# Reading a nanobody interface on DarP, one mutation at a time

An arginine sits in the middle of this site, on a helical stretch it shares with several acidic residues and an exposed phenylalanine. A binder has to satisfy that positive charge, its negative neighbours and a greasy patch all at once.

The target is DarP, the dual-action ribosomal maturation protein from Pseudomonadota, and the binder is a nanobody. Nothing here comes from a lab: the structures are computed, and each effect is called from how well a structure prediction model rates the modelled interface.

Target sequence: MNVDTNKSKSQLKRELHALQQLGRDLVELPPKSLLKLSLSEPLFDAIREARGLNRGARQRQLRYIGGILPRDDVARIRSQLHDLLYPGREAAERFHKVEQWRDALLVGDEQAINDVVARFPGAQRQQLRQFVRKARKEAQQNKPPKAARLLFQYLRNLLDAPA

Starting nanobody: QVQLVESGGGSVQAGGSLRLSCAASGSISSIEIIGWYRQAPGKQRELVAAIDSDDDTGYADFVKGRFTISRDNAKNTVYLQMNSLKPEDTAVYYCKAYPPLRPNRPRRTSYWGQGTQVTVSS

The predicted pose of the binder on its target:
Amino acid sequence: MNVDTNKSKSQLKRELHALQQLGRDLVELPPKSLLKLSLSEPLFDAIREARGLNRGARQRQLRYIGGILPRDDVARIRSQLHDLLYPGREAAERFHKVEQWRDALLVGDEQAINDVVARFPGAQRQQLRQFVRKARKEAQQNKPPKAARLLFQYLRNLLDAPA
Amino acid sequence: QVQLVESGGGSVQAGGSLRLSCAASGSISSIEIIGWYRQAPGKQRELVAAIDSDDDTGYADFVKGRFTISRDNAKNTVYLQMNSLKPEDTAVYYCKAYPPLRPNRPRRTSYWGQGTQVTVSS
């Protein structure tokens, strides 16, 4: 009698199918996108070879890929793949980050400016002070928030600068 | 058939720089992908950086921002500029070329260089 495990046969089958689906997703990536993943050489080669196969040969190669995937860091690969497939999510997170920095500057004091300059070496203290001053004046006067919008754009450009 | 000749390896202190070169015997513009791999003792070879025929590039997470891959088609050479080197970057670095896949009968055709040792001391 085989020893029963905590994982059912249904769980093991679902895990295998998930690895095979991950392999299929990797094979279907544009070649440029595949270059951006940190794959081991055997896995990268297997995926590239699968792109040149048709029908049954491709299905056999996908099973092989599913079998070798666990030798790599599958969680990292899933995360990298997700970021490639859903860049709008990353853009939304960056947008919210920039909003948080803008709002901190508008309600904060000189320490908020120091924090931004420490985080972003390209930030200019006097430019930040000028944006904040104008944005506060516009808010007090119920004017359209032009300076707050320009501050947002300035911070976004700092965040988008190459690391 | 493509032959690859690597150069530029050596020993440097942490924080130093090296530039690796991979010279190809044929036109690199006819090669689909050229990549740098590295292998530390007891580990599998892992991708470091790759460049395709359209100059699209990819980098492993551990080297992004520190290394830059480029190519010079006139010299049939691909470069890996390695800056801010760390002891963890110590490995044998290999250049690998992937010619275009052929339909219906792709073969595992790729060409390796001999490797060049990079040693980064603390």
């Amino acid at each position: 009698m085989n020893v029963d495990t905590n994982k059912s046969k249904s769980q093991l089958k679902r895990e295998l199918h998930a690895l095979q689906q991950l392999g299929r997703d990797l094979v279907e990536l544009p070649p440029k996108s595949l270059l951006k993943l940190s794959l081991s050489e055997p896995l990268f080669d297997a995926i590239r070879e699968a792109r040149g196969l048709n029908r049954g040969a491709r299905q056999r190669q996908l099973r092989y890929i599913g079998g070798i995937l666990p030798r790599d860091d599958v969680a990292r690969i899933r995360s990298q793949l997700h970021d490639l497939l859903y860049p709008g999510r990353e853009a939304a997170e960056r947008f919210h980050k920039v909003e948080q920095w803008r709002d901190a500057l508008l309600v904060g004091d000189e320490q908020a400016i120091n924090d931004v300059v420490a985080r972003f070496p390209g930030a200019q203290r006097q430019q930040l002070r000028q944006f904040v001053r104008k944005a506060r004046k516009e808010a007090q006067q119920n004017k359209p928030p032009k300076a707050a919008r320009l501050l947002f754009q300035y911070l976004r450009n700092l965040l988008d600068a190459p690391a | 058939q493509v032959q690859l000749v690597e150069s530029g390896g050596g020993s440097v202190q942490a924080g130093g720089s090296l530039r690796l070169s991979c010279a190809a015997s044929g036109s690199i513009s006819s090669i689909e992908i050229i990549g740098w791999y590295r292998q530390a003792p007891g580990k599998q070879r892992e991708l470091v950086a790759a460049i395709d025929s359209d100059d699209d590039t990819g980098y492993a997470d551990f080297v992004k921002g520190r290394f830059t891959i480029s190519r010079d088609n006139a010299k049939n050479t691909v470069y890996l500029q390695m800056n801010s080197l760390k002891p963890e970057d110590t490995a044998v670095y290999y250049c690998k070329a992937y010619p275009p896949l052929r339909p219906n009968r792709p073969r595992r055709t790729s060409y390796w260089g001999q490797g060049t040792q990079v040693t980064v001391s603390s």

Residues are numbered sequentially along each chain, not by an antibody scheme. The central arginine is the target's Arg48, flanked by Glu41, Phe44, Asp45 and Glu49. Each design is compared with the reference, the best design so far, which changes only when a design is predicted to beat it.

## Arg48, seen from CDR1

True or false: the Glu32Thr and Asp54Thr variant would outperform the reference in binding DarP. In the starting nanobody, Glu32 in CDR1 forms a salt bridge with the target's Arg48. Asp54, in CDR2, has no steady contact.

Prediction: False, the two would tie. Thr32 only grazes Arg48 and Thr54 still touches nothing, while the binder's Ile33 picks up packing against Phe44. Perhaps that packing offsets the lost charge pair. The reference stays.

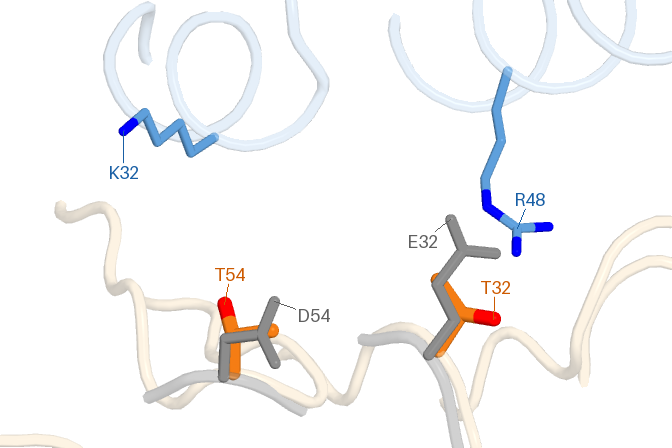
Close-up of Glu32Thr and Asp54Thr, with the old side chains in gray, the new ones in orange and the target's Lys32 and Arg48 in blue. Here and below, any dashes link polar atoms that lie close in one sampled model; only those that persist from model to model count as bonds in the text.

## Along CDR3

Briefly: Arg102His and binding? Arg102 lies in CDR3 and makes only glancing contact with the target's Gly52.

Prediction: No effect. His102 loses even that light touch. The likely reason is that the arginine contributed little here to begin with. The reference is unchanged.

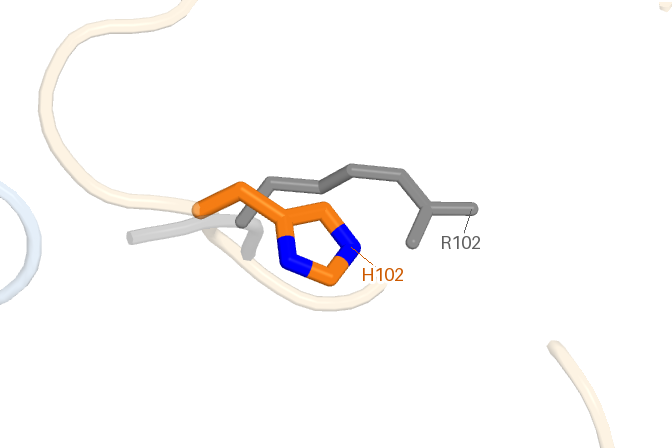
Close-up of Arg102His, with no target residue close enough to be drawn.

What's the verdict on Ser110Thr? Ser110 is near the end of CDR3 and has no steady contact with the target.

Prediction: Favourable, with binding expected to improve, so this design becomes the reference. Thr110 doesn't touch DarP either. Elsewhere, Ile33 now packs against Phe44, and Tyr98 adds packing against Asp45. The contacts don't show how the mutation brings this about.

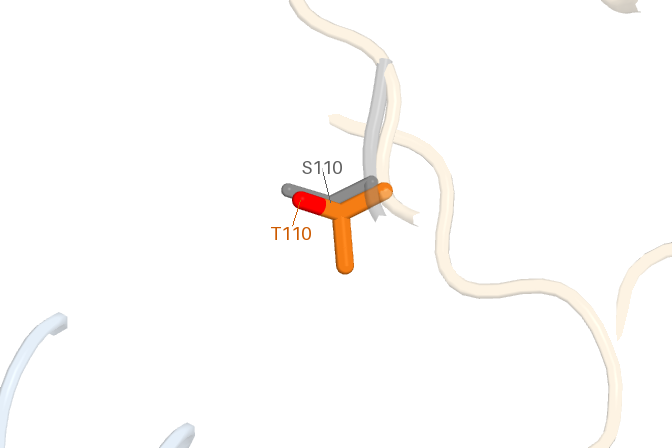
Close-up of Ser110Thr, with the old binder laid onto the new pose and no target residue close enough to be drawn.

## Around Phe44 and Asp45

Would you expect Tyr98Ile to destabilise the complex? Tyr98, in CDR3, packs against the target's Phe44, Asp45 and Arg48, and also hydrogen-bonds to Asp45.

Prediction: Yes, and severely. The model can't place this variant reliably, so no new contacts can be read. Isoleucine is greasy but has neither an aromatic ring nor a hydroxyl, which probably leaves this mixed patch unsatisfied. The reference holds.

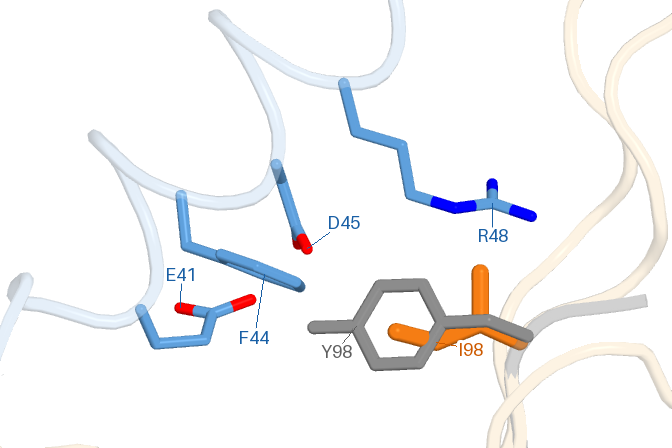
Close-up of Tyr98Ile with the target's Glu41, Phe44, Asp45 and Arg48.

Relative to the reference, is the Ile33Met and Arg108Asn variant a tighter or a looser binder? Ile33, in CDR1, packs against Leu35 and Phe44. Arg108, in CDR3, packs against Glu49.

Prediction: Neither; modelled affinity matches the reference, which stays in place. The pose shifts. Met33 keeps Phe44 but drops Leu35, while Asn108 packs against Glu49 and hydrogen-bonds to it through both side chain and backbone. The binder's Ala50 gains packing on Leu35 as Asp52 loses it. Gains and losses may simply cancel.

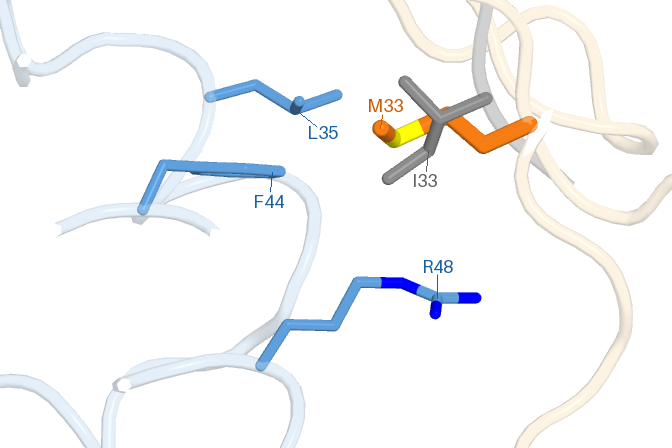
Close-up of Ile33Met with the target's Leu35, Phe44 and Arg48.

## CDR2 over Lys32 and Leu35

Label the Asp56Lys and Arg108Glu variant as gain, loss or neutral with respect to binding. Asp56, in CDR2, packs against the target's Lys32 and forms a salt bridge with Arg149. Arg108 packs against Glu49.

Prediction: Loss. Lys56 still packs against Lys32, but the salt bridge is gone, and Glu108 has no steady contact. Ile33 also loses Phe44, and Asp61 its hydrogen bond to Gln80. Both mutations put a charge near target residues of the same sign, a plausible cause, though the pair can't be separated. The reference stands.

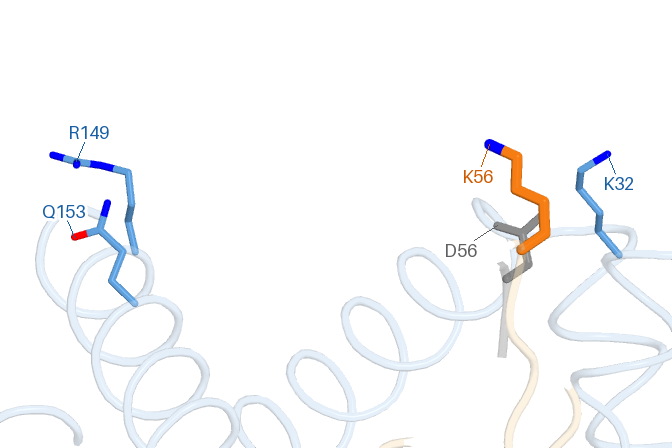
Close-up of Asp56Lys with the target's Lys32, Arg149 and Gln153.

True or false: combining Asp52Leu, Tyr59Gln and Arg107Ala would give a better DarP binder than the reference. Asp52, in CDR2, packs against Leu35. Tyr59, also in CDR2, brushes Ser38 and Asn157, and Arg107 in CDR3 lightly touches Glu49.

Prediction: True, it would outperform it, and it becomes the new reference. Leu52 packs against Pro31, Lys32 and Leu35, Gln59 skims Leu35 and Lys36, and Ala107 packs against Glu49. In a shifted pose, the binder's Leu47 reaches Phe44 and Ala50 reaches Leu35, while Ile33 loses its packing on Phe44. Leucine probably suits the greasy Leu35 better than a charged aspartate, but no variant isolates its share.

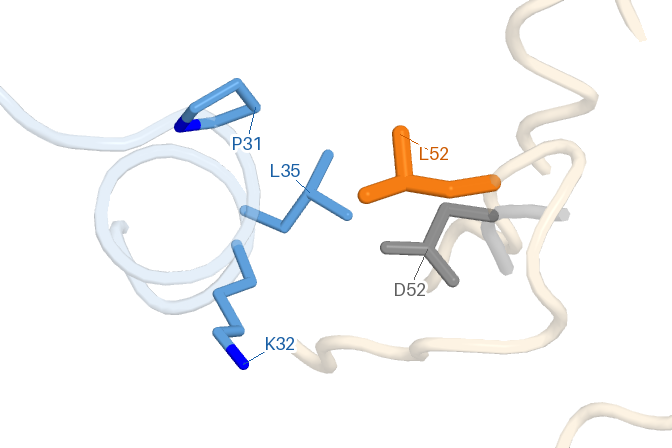
Close-up of Asp52Leu with the target's Pro31, Lys32 and Leu35.

## CDR3 from Leu53 to Glu41

Briefly: Arg105Lys and binding? Arg105, in CDR3, has no steady contact with the target.

Prediction: No effect. Lys105 just grazes Leu53. The swap keeps the positive charge at a position that seems to carry little of the interface. The reference remains.

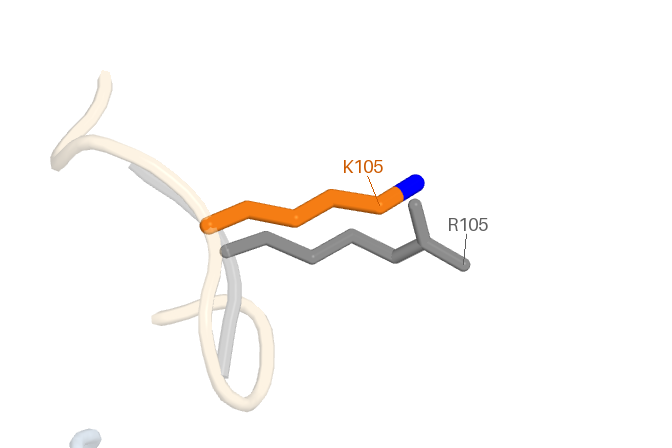
Close-up of Arg105Lys, with no target residue close enough to be drawn.

What's the verdict on Ile33Gln together with Tyr98Phe? In the current reference, Ile33 only skims Phe44 and Arg48. Tyr98 still packs against Phe44, Asp45 and Arg48 and hydrogen-bonds to Asp45.

Prediction: Unfavourable, with much weaker binding. No dependable pose emerges. Phe98 keeps the ring but can't offer a hydroxyl to Asp45, and Gln33 puts a polar group near Phe44; either could contribute, and the pair leaves them tangled. The reference is kept.

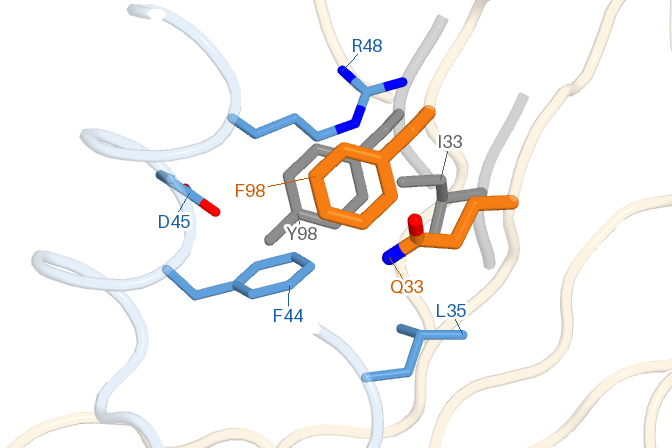
Close-up of Tyr98Phe and Ile33Gln with the target's Leu35, Phe44, Asp45 and Arg48.

Would you expect Thr109Ser to destabilise the complex? Thr109, late in CDR3, has no steady contact with DarP.

Prediction: No, stability likely stays the same. Ser109 makes no contact either. The binder's Asp61 gains a backbone-to-backbone hydrogen bond with Lys36, while Asn104 loses its packing on Asn54. Losing one methyl group away from the target is a small change, which fits the tie. The reference carries on.

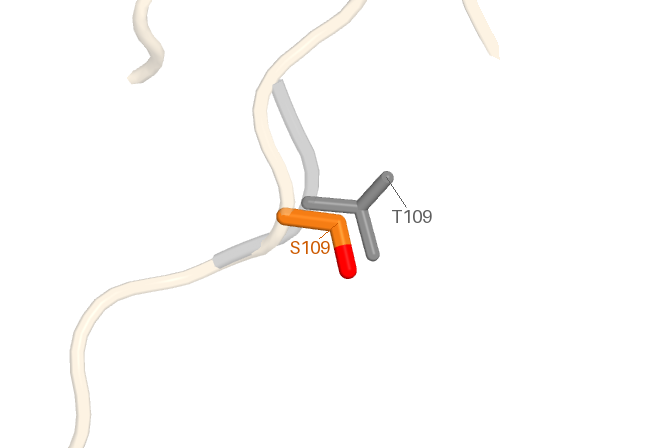
Close-up of Thr109Ser, with no target residue close enough to be drawn.

Relative to the reference, is the Lys96Glu and Pro99Tyr variant tighter or looser? Lys96, in CDR3, forms salt bridges with Glu41 and Asp45. Pro99 hydrogen-bonds to Arg48 through its backbone.

Prediction: Looser, by a wide margin. The model finds no trustworthy arrangement. Glu96 would face two acids with a negative charge of its own, so repulsion is a likely contributor, but the role of Pro99Tyr stays unknown. The reference is unaffected.

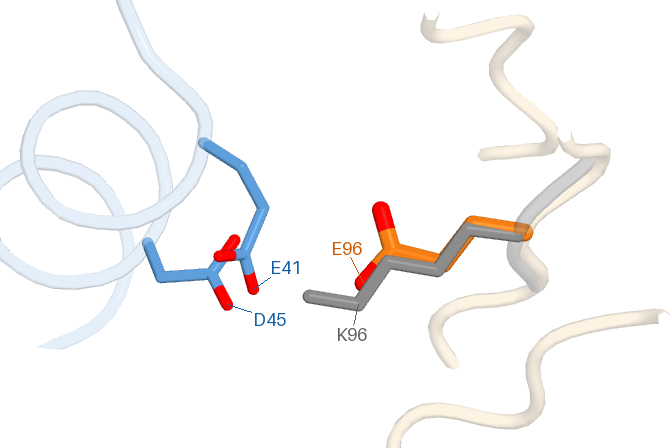
Close-up of Lys96Glu, with the variant laid onto the earlier design's pose, and the target's Glu41 and Asp45.

## Where CDR3 meets Arg48 and Gly52

Label the Gly58Ile, Tyr98Arg and Leu101Tyr variant as gain, loss or neutral. Gly58, in CDR2, brushes Leu35. Tyr98 holds its place on Phe44, Asp45 and Arg48, and Leu101 in CDR3 packs against Arg48.

Prediction: Loss, and a large one. The predicted pose is too uncertain to interpret. Arg98 would bring positive charge near the target's Arg48, one possible cause, but three mutations arrive together and the blame can't be divided here. The reference stays.

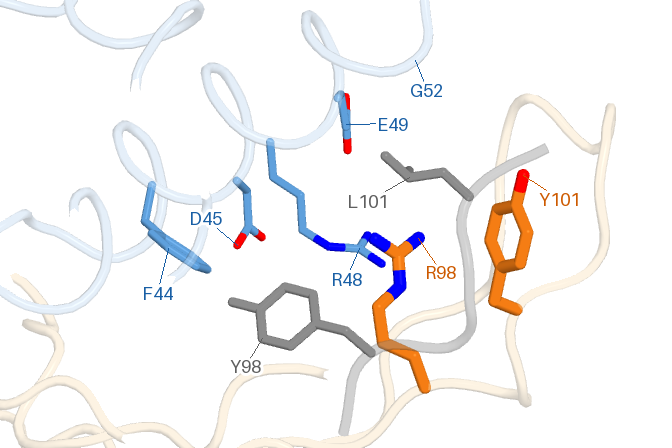
Close-up of Leu101Tyr and Tyr98Arg, with the variant laid onto the earlier design's pose, and the target's Phe44, Asp45, Arg48, Glu49 and Gly52.

True or false: the Leu101Tyr and Asn104Ser variant would bind DarP better than the reference. Leu101 packs against Arg48. Asn104, also in CDR3, shares a backbone-to-backbone hydrogen bond with Gly52, and its side chain packs against and hydrogen-bonds to Asn54.

Prediction: False, it would underperform. Tyr101 moves to Gly52, packing there and hydrogen-bonding to its backbone, while Ser104 has no steady contact. Arg108 gains a salt bridge with Glu49, yet Leu52 loses Leu35. Serine may be too short to replace asparagine's contacts, though Leu101Tyr could share the blame. The reference survives.

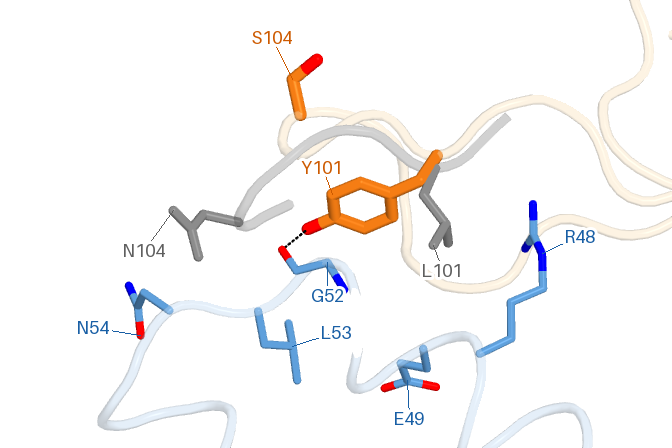
Close-up of Leu101Tyr and Asn104Ser with the target's Arg48, Glu49, Gly52, Leu53 and Asn54.

Briefly: Tyr98Arg alone and binding? The tyrosine's contacts are as before: packing on Phe44, Asp45 and Arg48, plus the hydrogen bond to Asp45.

Prediction: Impairs it badly. Again there is no pose to rely on. This single mutation is enough for a large predicted loss. Arginine could attract Asp45, but it lacks the aromatic ring and would sit close to the like-charged Arg48, which probably costs more. The reference stays put.

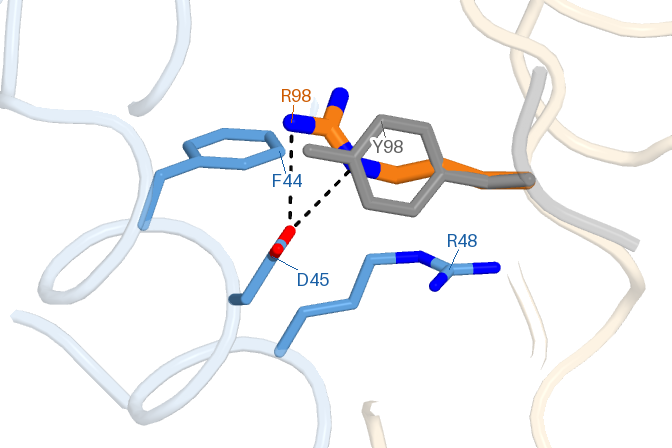
Close-up of Tyr98Arg with the target's Phe44, Asp45 and Arg48.

## Across the three loops

What's the verdict on Ile31Phe with Asp54Asn? Ile31 is in CDR1 and Asp54 in CDR2, and neither has a steady contact with the target.

Prediction: Favourable: binding improves, and the design becomes the reference. Phe31 and Asn54 don't touch DarP either. The one new contact is Ile33 packing against Phe44 again. Whatever the pair does must be indirect, and the contacts neither explain it nor say which mutation matters.

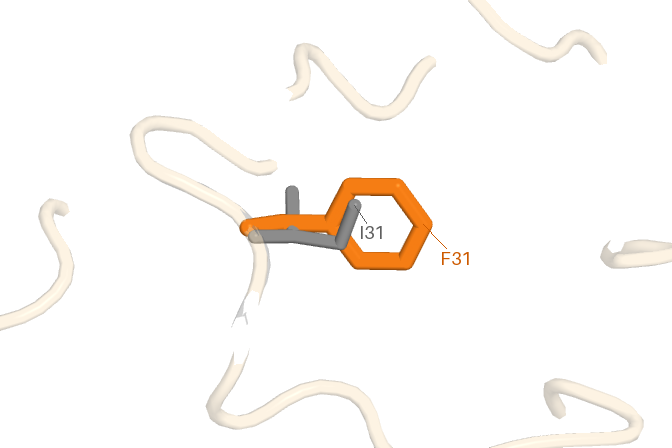
Close-up of Ile31Phe, with no target residue close enough to be drawn.

Would you expect Tyr98Gly, Leu101Tyr and Arg102Ser to destabilise the complex? Tyr98 and Leu101 keep their contacts described above, and Arg102 barely reaches Gly52.

Prediction: Yes, the complex is likely strongly destabilised. The model offers no firm pose. Glycine has no side chain to fill Tyr98's place, which is probably part of the cost, though the other two mutations may add to it. The reference stands.

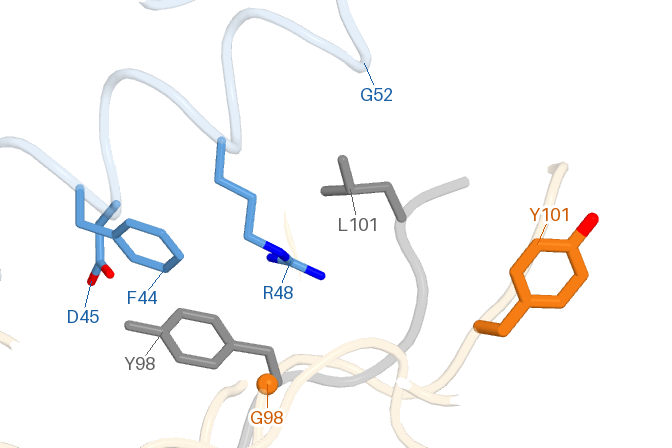
Close-up of Leu101Tyr and Tyr98Gly, with the variant laid onto the earlier design's pose, and the target's Phe44, Asp45, Arg48 and Gly52.

Relative to the reference, is the Ile33Tyr and Gly58Leu variant a tighter or a looser binder? Ile33 packs against Phe44, and Gly58 brushes Leu35.

Prediction: Looser, by a lot. Yet contacts are gained: Tyr33 packs against Leu35 and Phe44, and Leu58 against Leu35 and Lys36. In the shifted pose, however, the framework loses Gln44's packing on Ser40 and the backbone hydrogen bonds from Arg45 to Glu41 and from Leu47 to Leu39. The added bulk may push that edge away. The reference is retained.

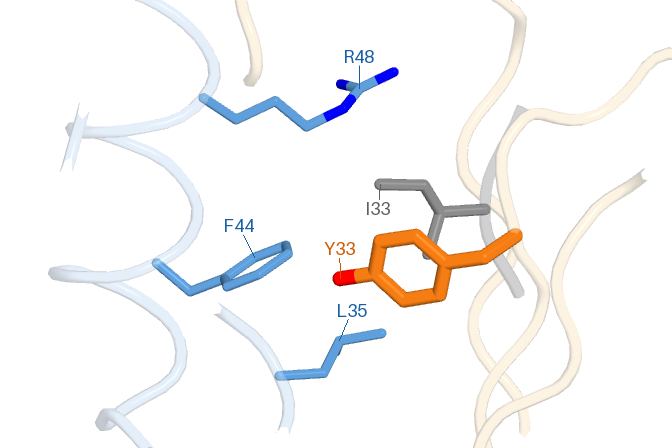
Close-up of Ile33Tyr with the target's Leu35, Phe44 and Arg48.

## The complete design

The overall best carries Ile31Phe, Asp52Leu, Asp54Asn, Tyr59Gln, Arg107Ala and Ser110Thr, and is predicted to bind far better than the starting nanobody.

Final nanobody: QVQLVESGGGSVQAGGSLRLSCAASGSISSFEIIGWYRQAPGKQRELVAAILSNDDTGQADFVKGRFTISRDNAKNTVYLQMNSLKPEDTAVYYCKAYPPLRPNRPARTTYWGQGTQVTVSS

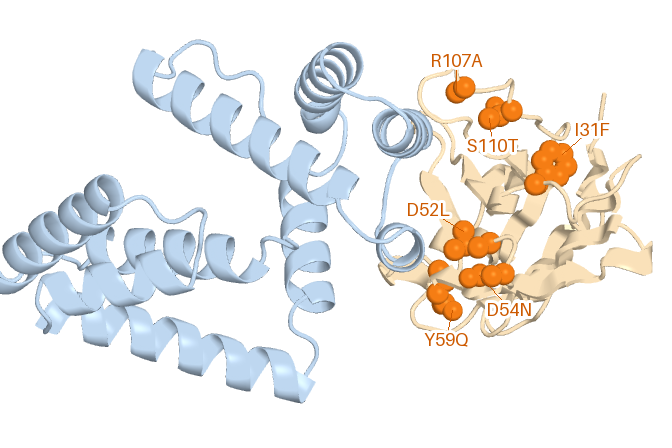
The whole final complex, with the target in pale blue, the binder in pale orange and the side chains that differ from the start as orange spheres.

## What this target wants from a binder

The predictions favor a tyrosine at position 98 above all. It meets Phe44, Asp45 and Arg48 together, and isoleucine or arginine alone is enough for a large predicted loss. Phenylalanine and glycine also fared badly, though in company.

Next to it, a positive side chain at 96 suits Glu41 and Asp45. Reversing it coincided with a large loss, but Pro99 changed too. Leucine at 101 and asparagine at 104 look worth keeping: every design with Tyr101 did worse, always alongside other mutations.

Over Leu35, a greasy residue at 52 appears to help, again without isolated proof. Position 33 seems to want a modest hydrophobic side chain: methionine was tolerated alongside Arg108Asn, while the designs with glutamine or tyrosine failed, each with a partner mutation. Glu32's salt bridge with Arg48 looks dispensable, at least when Asp54Thr comes too.

Avoid positive charge at 98, be wary of negative charge at 96 or 108, and don't assume that extra bulk at 33 and 58 helps just because it adds contacts. Positions 102, 105 and 109 tolerate conservative changes. Residues that never touch the target still deserve attention: Ser110Thr alone, and Ile31Phe with Asp54Asn, are predicted gains that the contacts can't explain.